Mutations in a minibinder against a Paracoccaceae histidine phosphatase family protein

A loop tryptophan with basic neighbours was the most distinctive residue of the site on the target, a histidine phosphatase family protein from Paracoccaceae. All structures and binding changes described here were computed, and none was measured.

Target sequence: MRRLILMRHAKSSWSDPEQRDLDRPLNRRGRRGAGLIGRWLKSKGYEPDHALVSNARRAQETWSRVVEKIGGTPTTYVTELYQADTAAILAAVQRAPDVAQLLVLGHQPGIGSFARFILASPPEDAAFEKFPTGATAVIDFDAATWSEVALGSGRLHDFVVPRALE

Starting binder, 79 residues: GEERREKYEKQAMIQIEQLKYQAKALENLAKELDKSKGKGGGSDERRKELKMELREAGKEFISLFKQLIKVMKKFAKAR

This is the structural model for those sequences.
């Protein structure tokens, strides 16, 4: 069995219009939300053995706040996850180290599209469909390696949004 | 040949479903933005976020549409 923890970066700042999109940081609510998700992951035992994280500043800052709660975790920053579509996210998952629990941290709309299309039975749930900032899905696969994971092969084990943890 | 044509057909069907999903996301975001009109305070922050999400969803829709066009051209050439 393989477990994927799929996360959209937390709420980012729009305060500096001269900043490149790649360099936009989290805002205060985003930093708080990332911490809430980190505590939730730890409390549930959803502690990844490896993380693939977009190289965008907002994704890296989200991950840093999560790591403060769950502890040091082997991490790869992946340029291809920056604003990746479903196919690119699937490719990154399929090439991941063959660890039992893998985390992938990326961007909407690709991350939400991937979450929906990787599941055999995606939920009819407004929060899941929206996949807001900080949304985190825990998905299980009957797979021996990550290279075997295909669209439609996952089962949703758990799902949370930061607002539900406030 | 037939295997190549069938491959592109499967790719196109997946991309069409992704386009349908993104079209629905765009519709829902536009409706949410419209419902938020005239509200103040925290609603302003929500309106900013909704506008950004709508813009990003629009960019992704265009990207998916361009990808579908590429696949359809390959399908048309596969004989």
């Amino acid at each position: 069995m393989r477990r994927l923890i799929l996360m959209r970066h937390a709420k980012s700042s729009w305060s500096d219009p001269e900043q490149r999109d790649l360099d936009r940081p989290l805002n205060r609510r985003g930093r708080r939300g990332a911490g809430l998700i980190g505590r939730w992951l730890k409390s549930k035992g959803y502690e990844p053995d490896h993380a693939l994280v977009s190289n965008a500043r907002r994704a890296q800052e989200t991950w840093s706040r999560v790591v403060e709660k769950i502890g040091g975790t082997p991490t790869t920053y992946v340029t291809e996850l920056y604003q990746a579509d479903t196919a690119a996210i699937l490719a990154a998952v399929q090439r991941a180290p063959d660890v039992a629990q893998l985390l992938v941290l990326g961007h909407q709309p690709g991350i939400g599209s991937f979450a929906r299309f990787i599941l055999a039975s995606p939920p009819e749930d407004a929060a899941f469909e929206k996949f807001p900032t900080g949304a985190t899905a825990v998905i299980d696969f009957d797979a021996a390696t990550w290279s075997e994971v295909a669209l439609g092969s996952g089962r949703l084990h758990d799902f949370v949004v930061p607002r539900a943890l406030e | 040949g037939e295997e190549r044509r069938e491959k592109y057909e499967k790719q196109a069907m997946i991309q069409i479903e992704q386009l349908k999903y993104q079209a629905k996301a765009l519709e829902n975001l536009a409706k949410e933005l419209d419902k938020s009109k005239g509200k103040g305070g925290g609603s302003d922050e929500r309106r900013k976020e909704l506008k950004m999400e709508l813009r990003e969803a629009g960019k992704e829709f265009i990207s998916l549409f361009k990808q579908l066009i590429k696949v359809m051209k390959k399908f048309a050439k596969a004989r």

All mutations were in the binder. Each mutant was built on and compared with the reference, the best design so far, initially the starting binder.

(1) K24E+R46I+E60Y was predicted to bind worse. In the reference, binder Lys24 grazed target Glu129, Arg46 lay near the like-charged target Lys130, and Glu60 packed against target Pro109. The mutant could not be placed confidently, so its contacts were unknown. Any relief of repulsion at position 46 may have been outweighed by a bulky ring at 60 or an acid near Glu129.

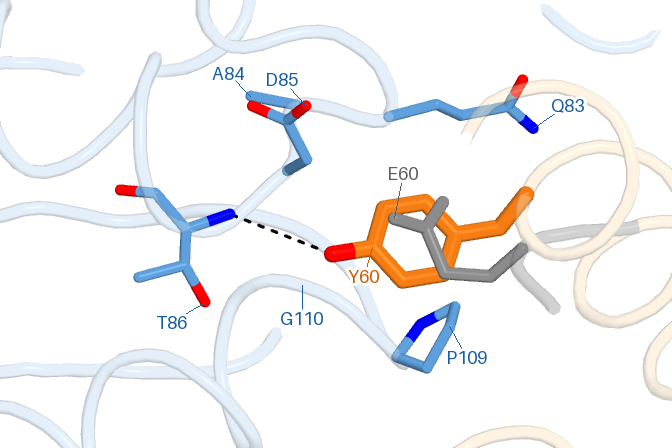
E60Y near target Gln83, Asp85 and Pro109, with the old side chain gray, the new one orange and target residues blue. Here and below, any dashes link polar atoms that lie close in one sampled model; the text goes by what most predictions agree on, which may be fewer bonds.

(2) Predicted affinity fell with Q18Y+E45Y+A57V. On helix 1, Gln18 had hydrogen-bonded to target Thr86 and rested on Phe117; on helix 2, Glu45 had formed a salt bridge with target Arg29, and Ala57 had brushed Pro109. No reliable pose emerged, but losing the charge pair or enlarging all three side chains could have contributed.

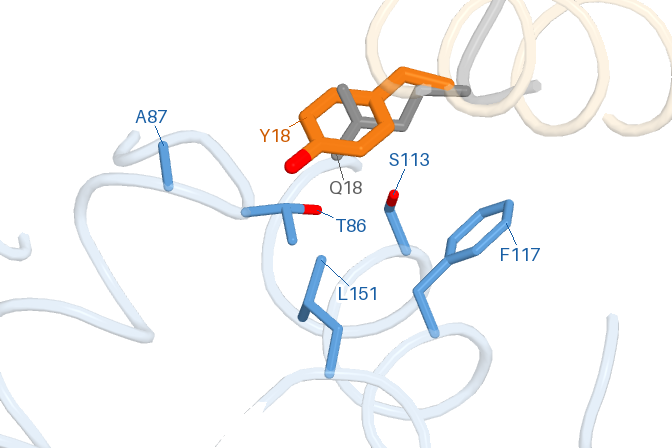
Q18Y, overlaid on the reference pose, near target Thr86, Ser113 and Phe117.

(3) Q18Y+Y21H+E45W was predicted to weaken binding. Besides replacing Gln18 and Glu45, it altered binder Tyr21, which had lain against target Ser113, Arg116 and Phe117 and hydrogen-bonded to the Glu129 backbone. A smaller, more polar ring might cover this patch less well, although the binding mode was uncertain.

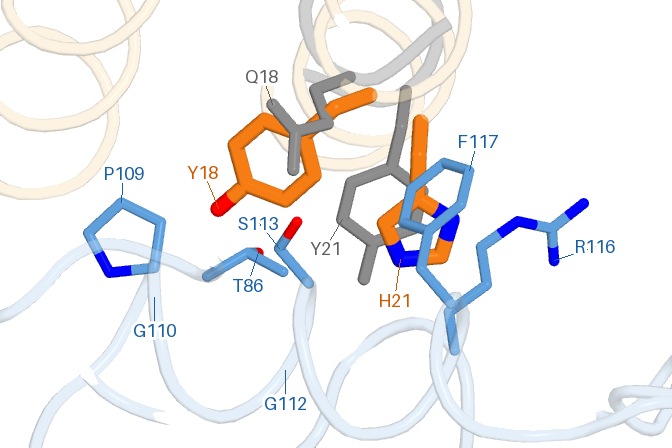
Q18Y and Y21H, overlaid on the reference pose, near target Thr86, Ser113, Arg116 and Phe117.

(4) E17Q+E49I+E56D was predicted to be damaging. Binder Glu17 had packed on target Phe117, Glu49 had skimmed the region around target Lys11 and Trp14, and Glu56 had paired with target Arg24, close to the like-charged Asp21. No dependable complex was obtained. Isoleucine at 49 removed an acid from basic surroundings, a possible cost.

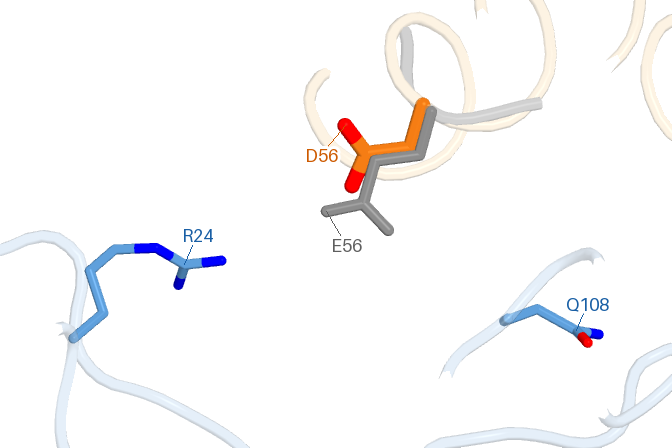
E56D, overlaid on the reference pose, near target Arg24 and Gln108.

(5) For Y21L+Q22M+E60D, predicted affinity dropped. Binder Gln22 and Glu60 had both leaned on target Pro109, and the mutant's pose was unresolved. Leucine lacked the flat face that Tyr21 had offered the target's Phe117 patch, and aspartate shortened the reach of position 60; either might have mattered.

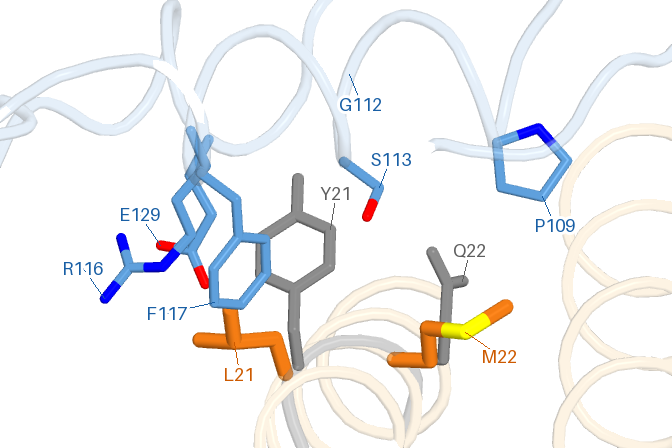
Y21L and Q22M, overlaid on the reference pose, near target Pro109, Arg116 and Phe117.

(6) I14M+E32R+E45Q was predicted to bind less well. Binder Ile14 had made only marginal contact with target Leu151, whereas Glu32 and Glu45 had formed salt bridges with target Lys130 and Arg29. Reversing one charge and neutralizing the other plausibly reduced attraction, though no trustworthy pose was available to show it.

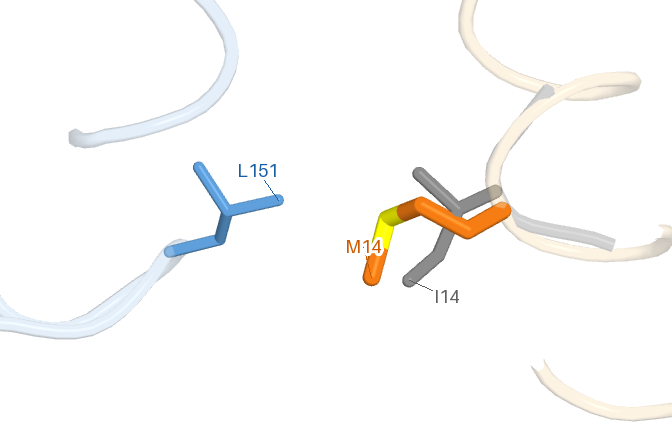
I14M, overlaid on the reference pose, near target Leu151.

(7) The model predicted E17L+E32R+R55K to be damaging. Binder Glu17 had met target Phe117, and Arg55 had just reached target Trp14. The mutant's placement was uncertain. As in mutant 6, arginine replaced the acid facing target Lys130, suggesting repulsion without isolating it.

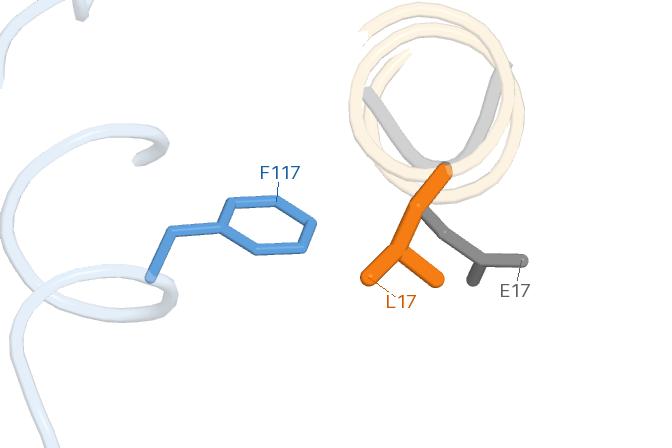
E17L, overlaid on the reference pose, near target Phe117.

(8) Q18S+R46Q+Q67R lowered predicted affinity. Binder Gln18 and Gln67 had hydrogen-bonded to target Thr86 and Asp85, respectively. Neutralizing position 46 near target Lys130 and offering arginine to Asp85 seemed chemically reasonable, but no confident complex resulted. Serine may have been too short to reach target Phe117.

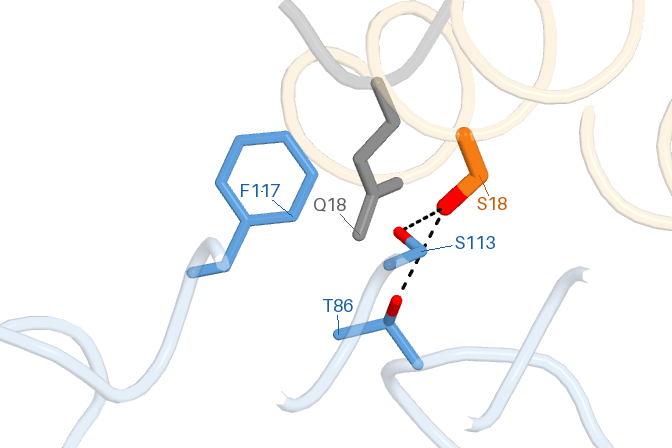
Q18S near target Thr86, Ser113 and Phe117.

(9) Predicted affinity rose greatly with Y21F+E53D+E60Q, which became the reference. Binder Phe21 kept the packing on target Ser113, Arg116 and Phe117 but gave up the hydrogen bond to Glu129. Asp53 preserved the salt bridge to target Arg8. Where Glu60 had only packed on target Pro109, Gln60 also packed on Asp85 and hydrogen-bonded to the Gln83 and Ala84 backbone.

A neutral amide can donate hydrogen bonds and avoids repelling Asp85, making it a plausible contributor, although no mutation was isolated. Elsewhere, binder Glu45 gained a hydrogen bond to target Asn27, and Met52 packed against target Asp21.

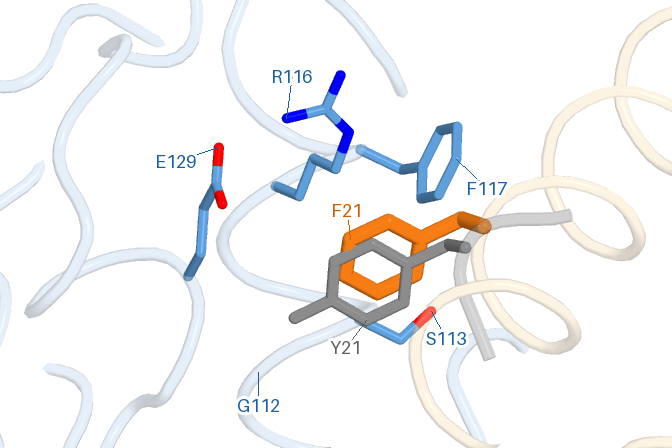
Y21F near target Ser113, Arg116, Phe117 and Glu129.

(10) A57S was predicted to be tolerated, with essentially no change. Serine packed on target Pro109 as alanine had, its hydroxyl apparently adding nothing useful. The reference was retained.

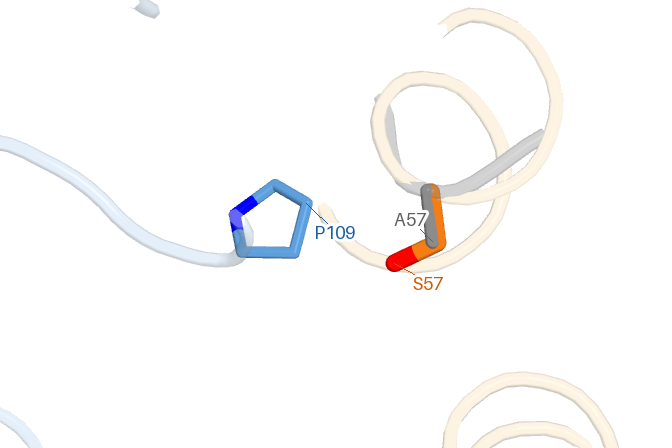
A57S beside target Pro109.

(11) E32D left predicted affinity about the same and was not kept. Binder Glu32 had only glancing contact with target Lys130 in this reference, as did aspartate. Chain length seemed unimportant at this edge of the interface.

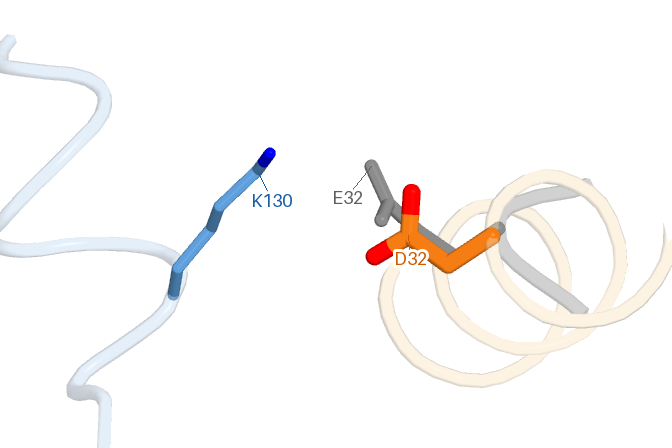
E32D near target Lys130.

(12) M52H was predicted to strengthen binding and was carried forward. Binder Met52 had packed against target Trp14 and Asp21. Histidine stayed on Trp14 and hydrogen-bonded to Asp21, so a polar ring probably suited this aromatic and acidic setting better than a thioether. Nearby, binder Glu49 exchanged its hydrogen bond to target Trp14 for packing and gained a salt bridge with Lys11.

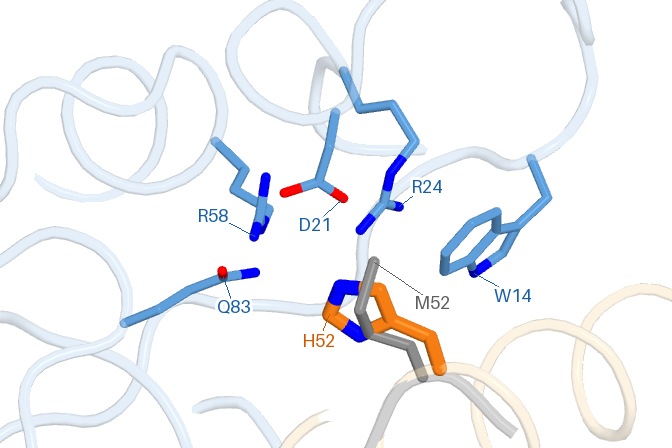
M52H among target Trp14, Asp21, Arg24 and Gln83.

(13) Q18I+E49D+E56Q was predicted to be advantageous and became the reference. Binder Ile18 packed on target Thr86 as well as Phe117, whereas Gln18 had by then engaged only the latter. Asp49 kept the salt bridge to target Lys11 and hydrogen-bonded to Trp14 in place of packing on it. Gln56 added a hydrogen bond to target Gln83, on which Glu56 had merely packed.

Binder Gln60 traded the target's Gln83 backbone for that of Gly110, while binder Gln22 and Leu64 settled against target Pro109 and Asp85, respectively. Better nonpolar fit and added hydrogen bonding may both have helped.

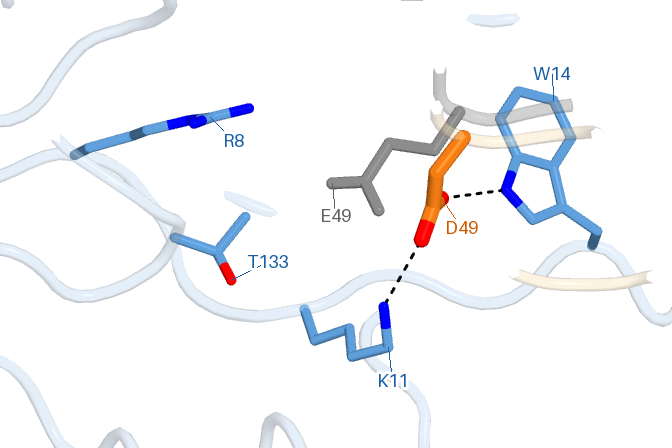
E49D near target Arg8, Lys11 and Trp14.

(14) E45D+R46D+A57S made no clear difference to predicted affinity, and the reference stood. Binder Asp45 reproduced the contacts of Glu45 with target Trp14 and Asn27. Asp46 formed salt bridges with target Lys11 and Arg29, where Arg46 had lacked a steady partner. Ser57 pressed more closely on target Pro109, and binder Gln22 hydrogen-bonded to target Ser113. The contacts did not explain why these additions brought no gain.

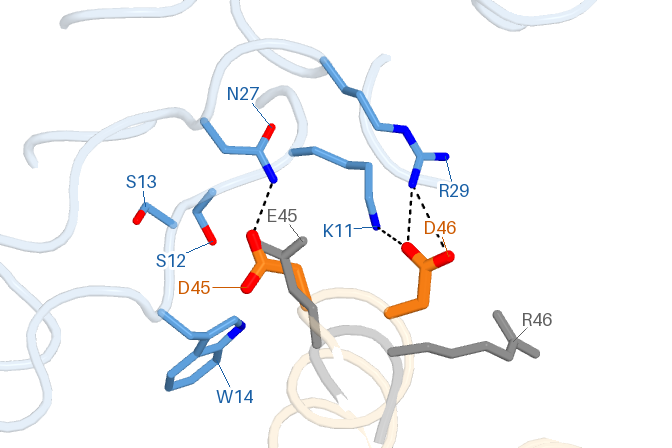
E45D and R46D near target Lys11, Trp14, Asn27 and Arg29.

(15) D49W+Q56V+A57I was predicted to bind far worse and was discarded. Binder Trp49 packed on target Trp14 but lost aspartate's hydrogen bond to it and the salt bridge to Lys11. Val56 touched target Gln83 without the former hydrogen bond, and Ile57 packed on Pro109, which alanine had only brushed.

Although binder Gln60 regained the target's Gln83 backbone, binder Glu45, Lys48 and Asp53 lost their interactions with target Asn27, Trp14 and Arg8, respectively. Nonpolar bulk appeared to have disrupted a wider polar network.

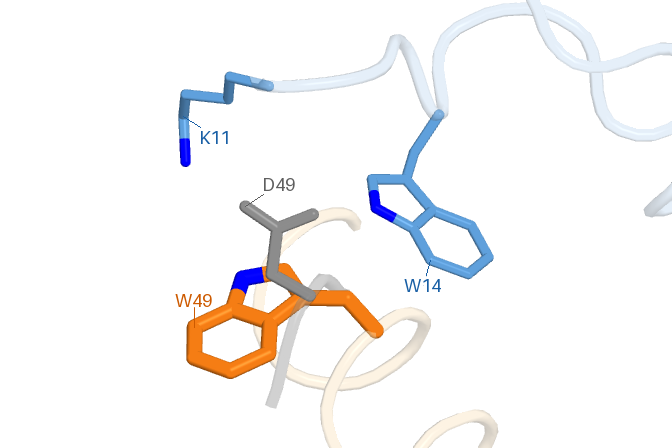
D49W beside target Lys11 and Trp14.

The best design was mutant 13, which carried Q18I+Y21F+E49D+M52H+E53D+E56Q+E60Q. It had a confidently modelled interface and was predicted to bind far better than the starting binder.

Final sequence: GEERREKYEKQAMIQIEILKFQAKALENLAKELDKSKGKGGGSDERRKDLKHDLRQAGKQFISLFKQLIKVMKKFAKAR

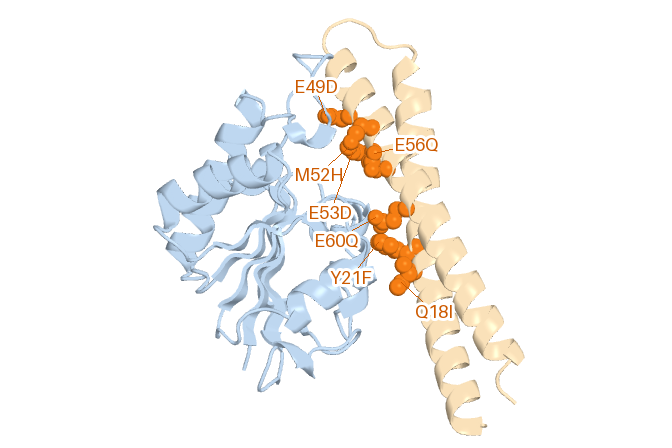
The final complex, with the target pale blue, the binder pale orange and side chains that differ from the start as orange spheres.

On binder helix 1, the predictions favored nonpolar packing against the target's Phe117 patch, with isoleucine at 18 and phenylalanine at 21, flanked by Glu17 and Gln22. On helix 2 they favored polar side chains: acids at 49 and 53 for target Lys11 and Arg8, and glutamines at 56, 60 and 67 for the target's Gln83–Asp85 loop. Binder Glu45, Lys48 and His52 packed around target Trp14. Histidine at 52 was the only gain shown by a single mutation, though its hydrogen bond to target Asp21 was not evident in the final model.

The predictions disfavored combinations that put hydrophobic residues at binder positions 49 and 56, side chains larger than serine at 57, nonacidic residues at 45, or arginine at 32. These mutations were tested only in groups, so their individual costs remained uncertain.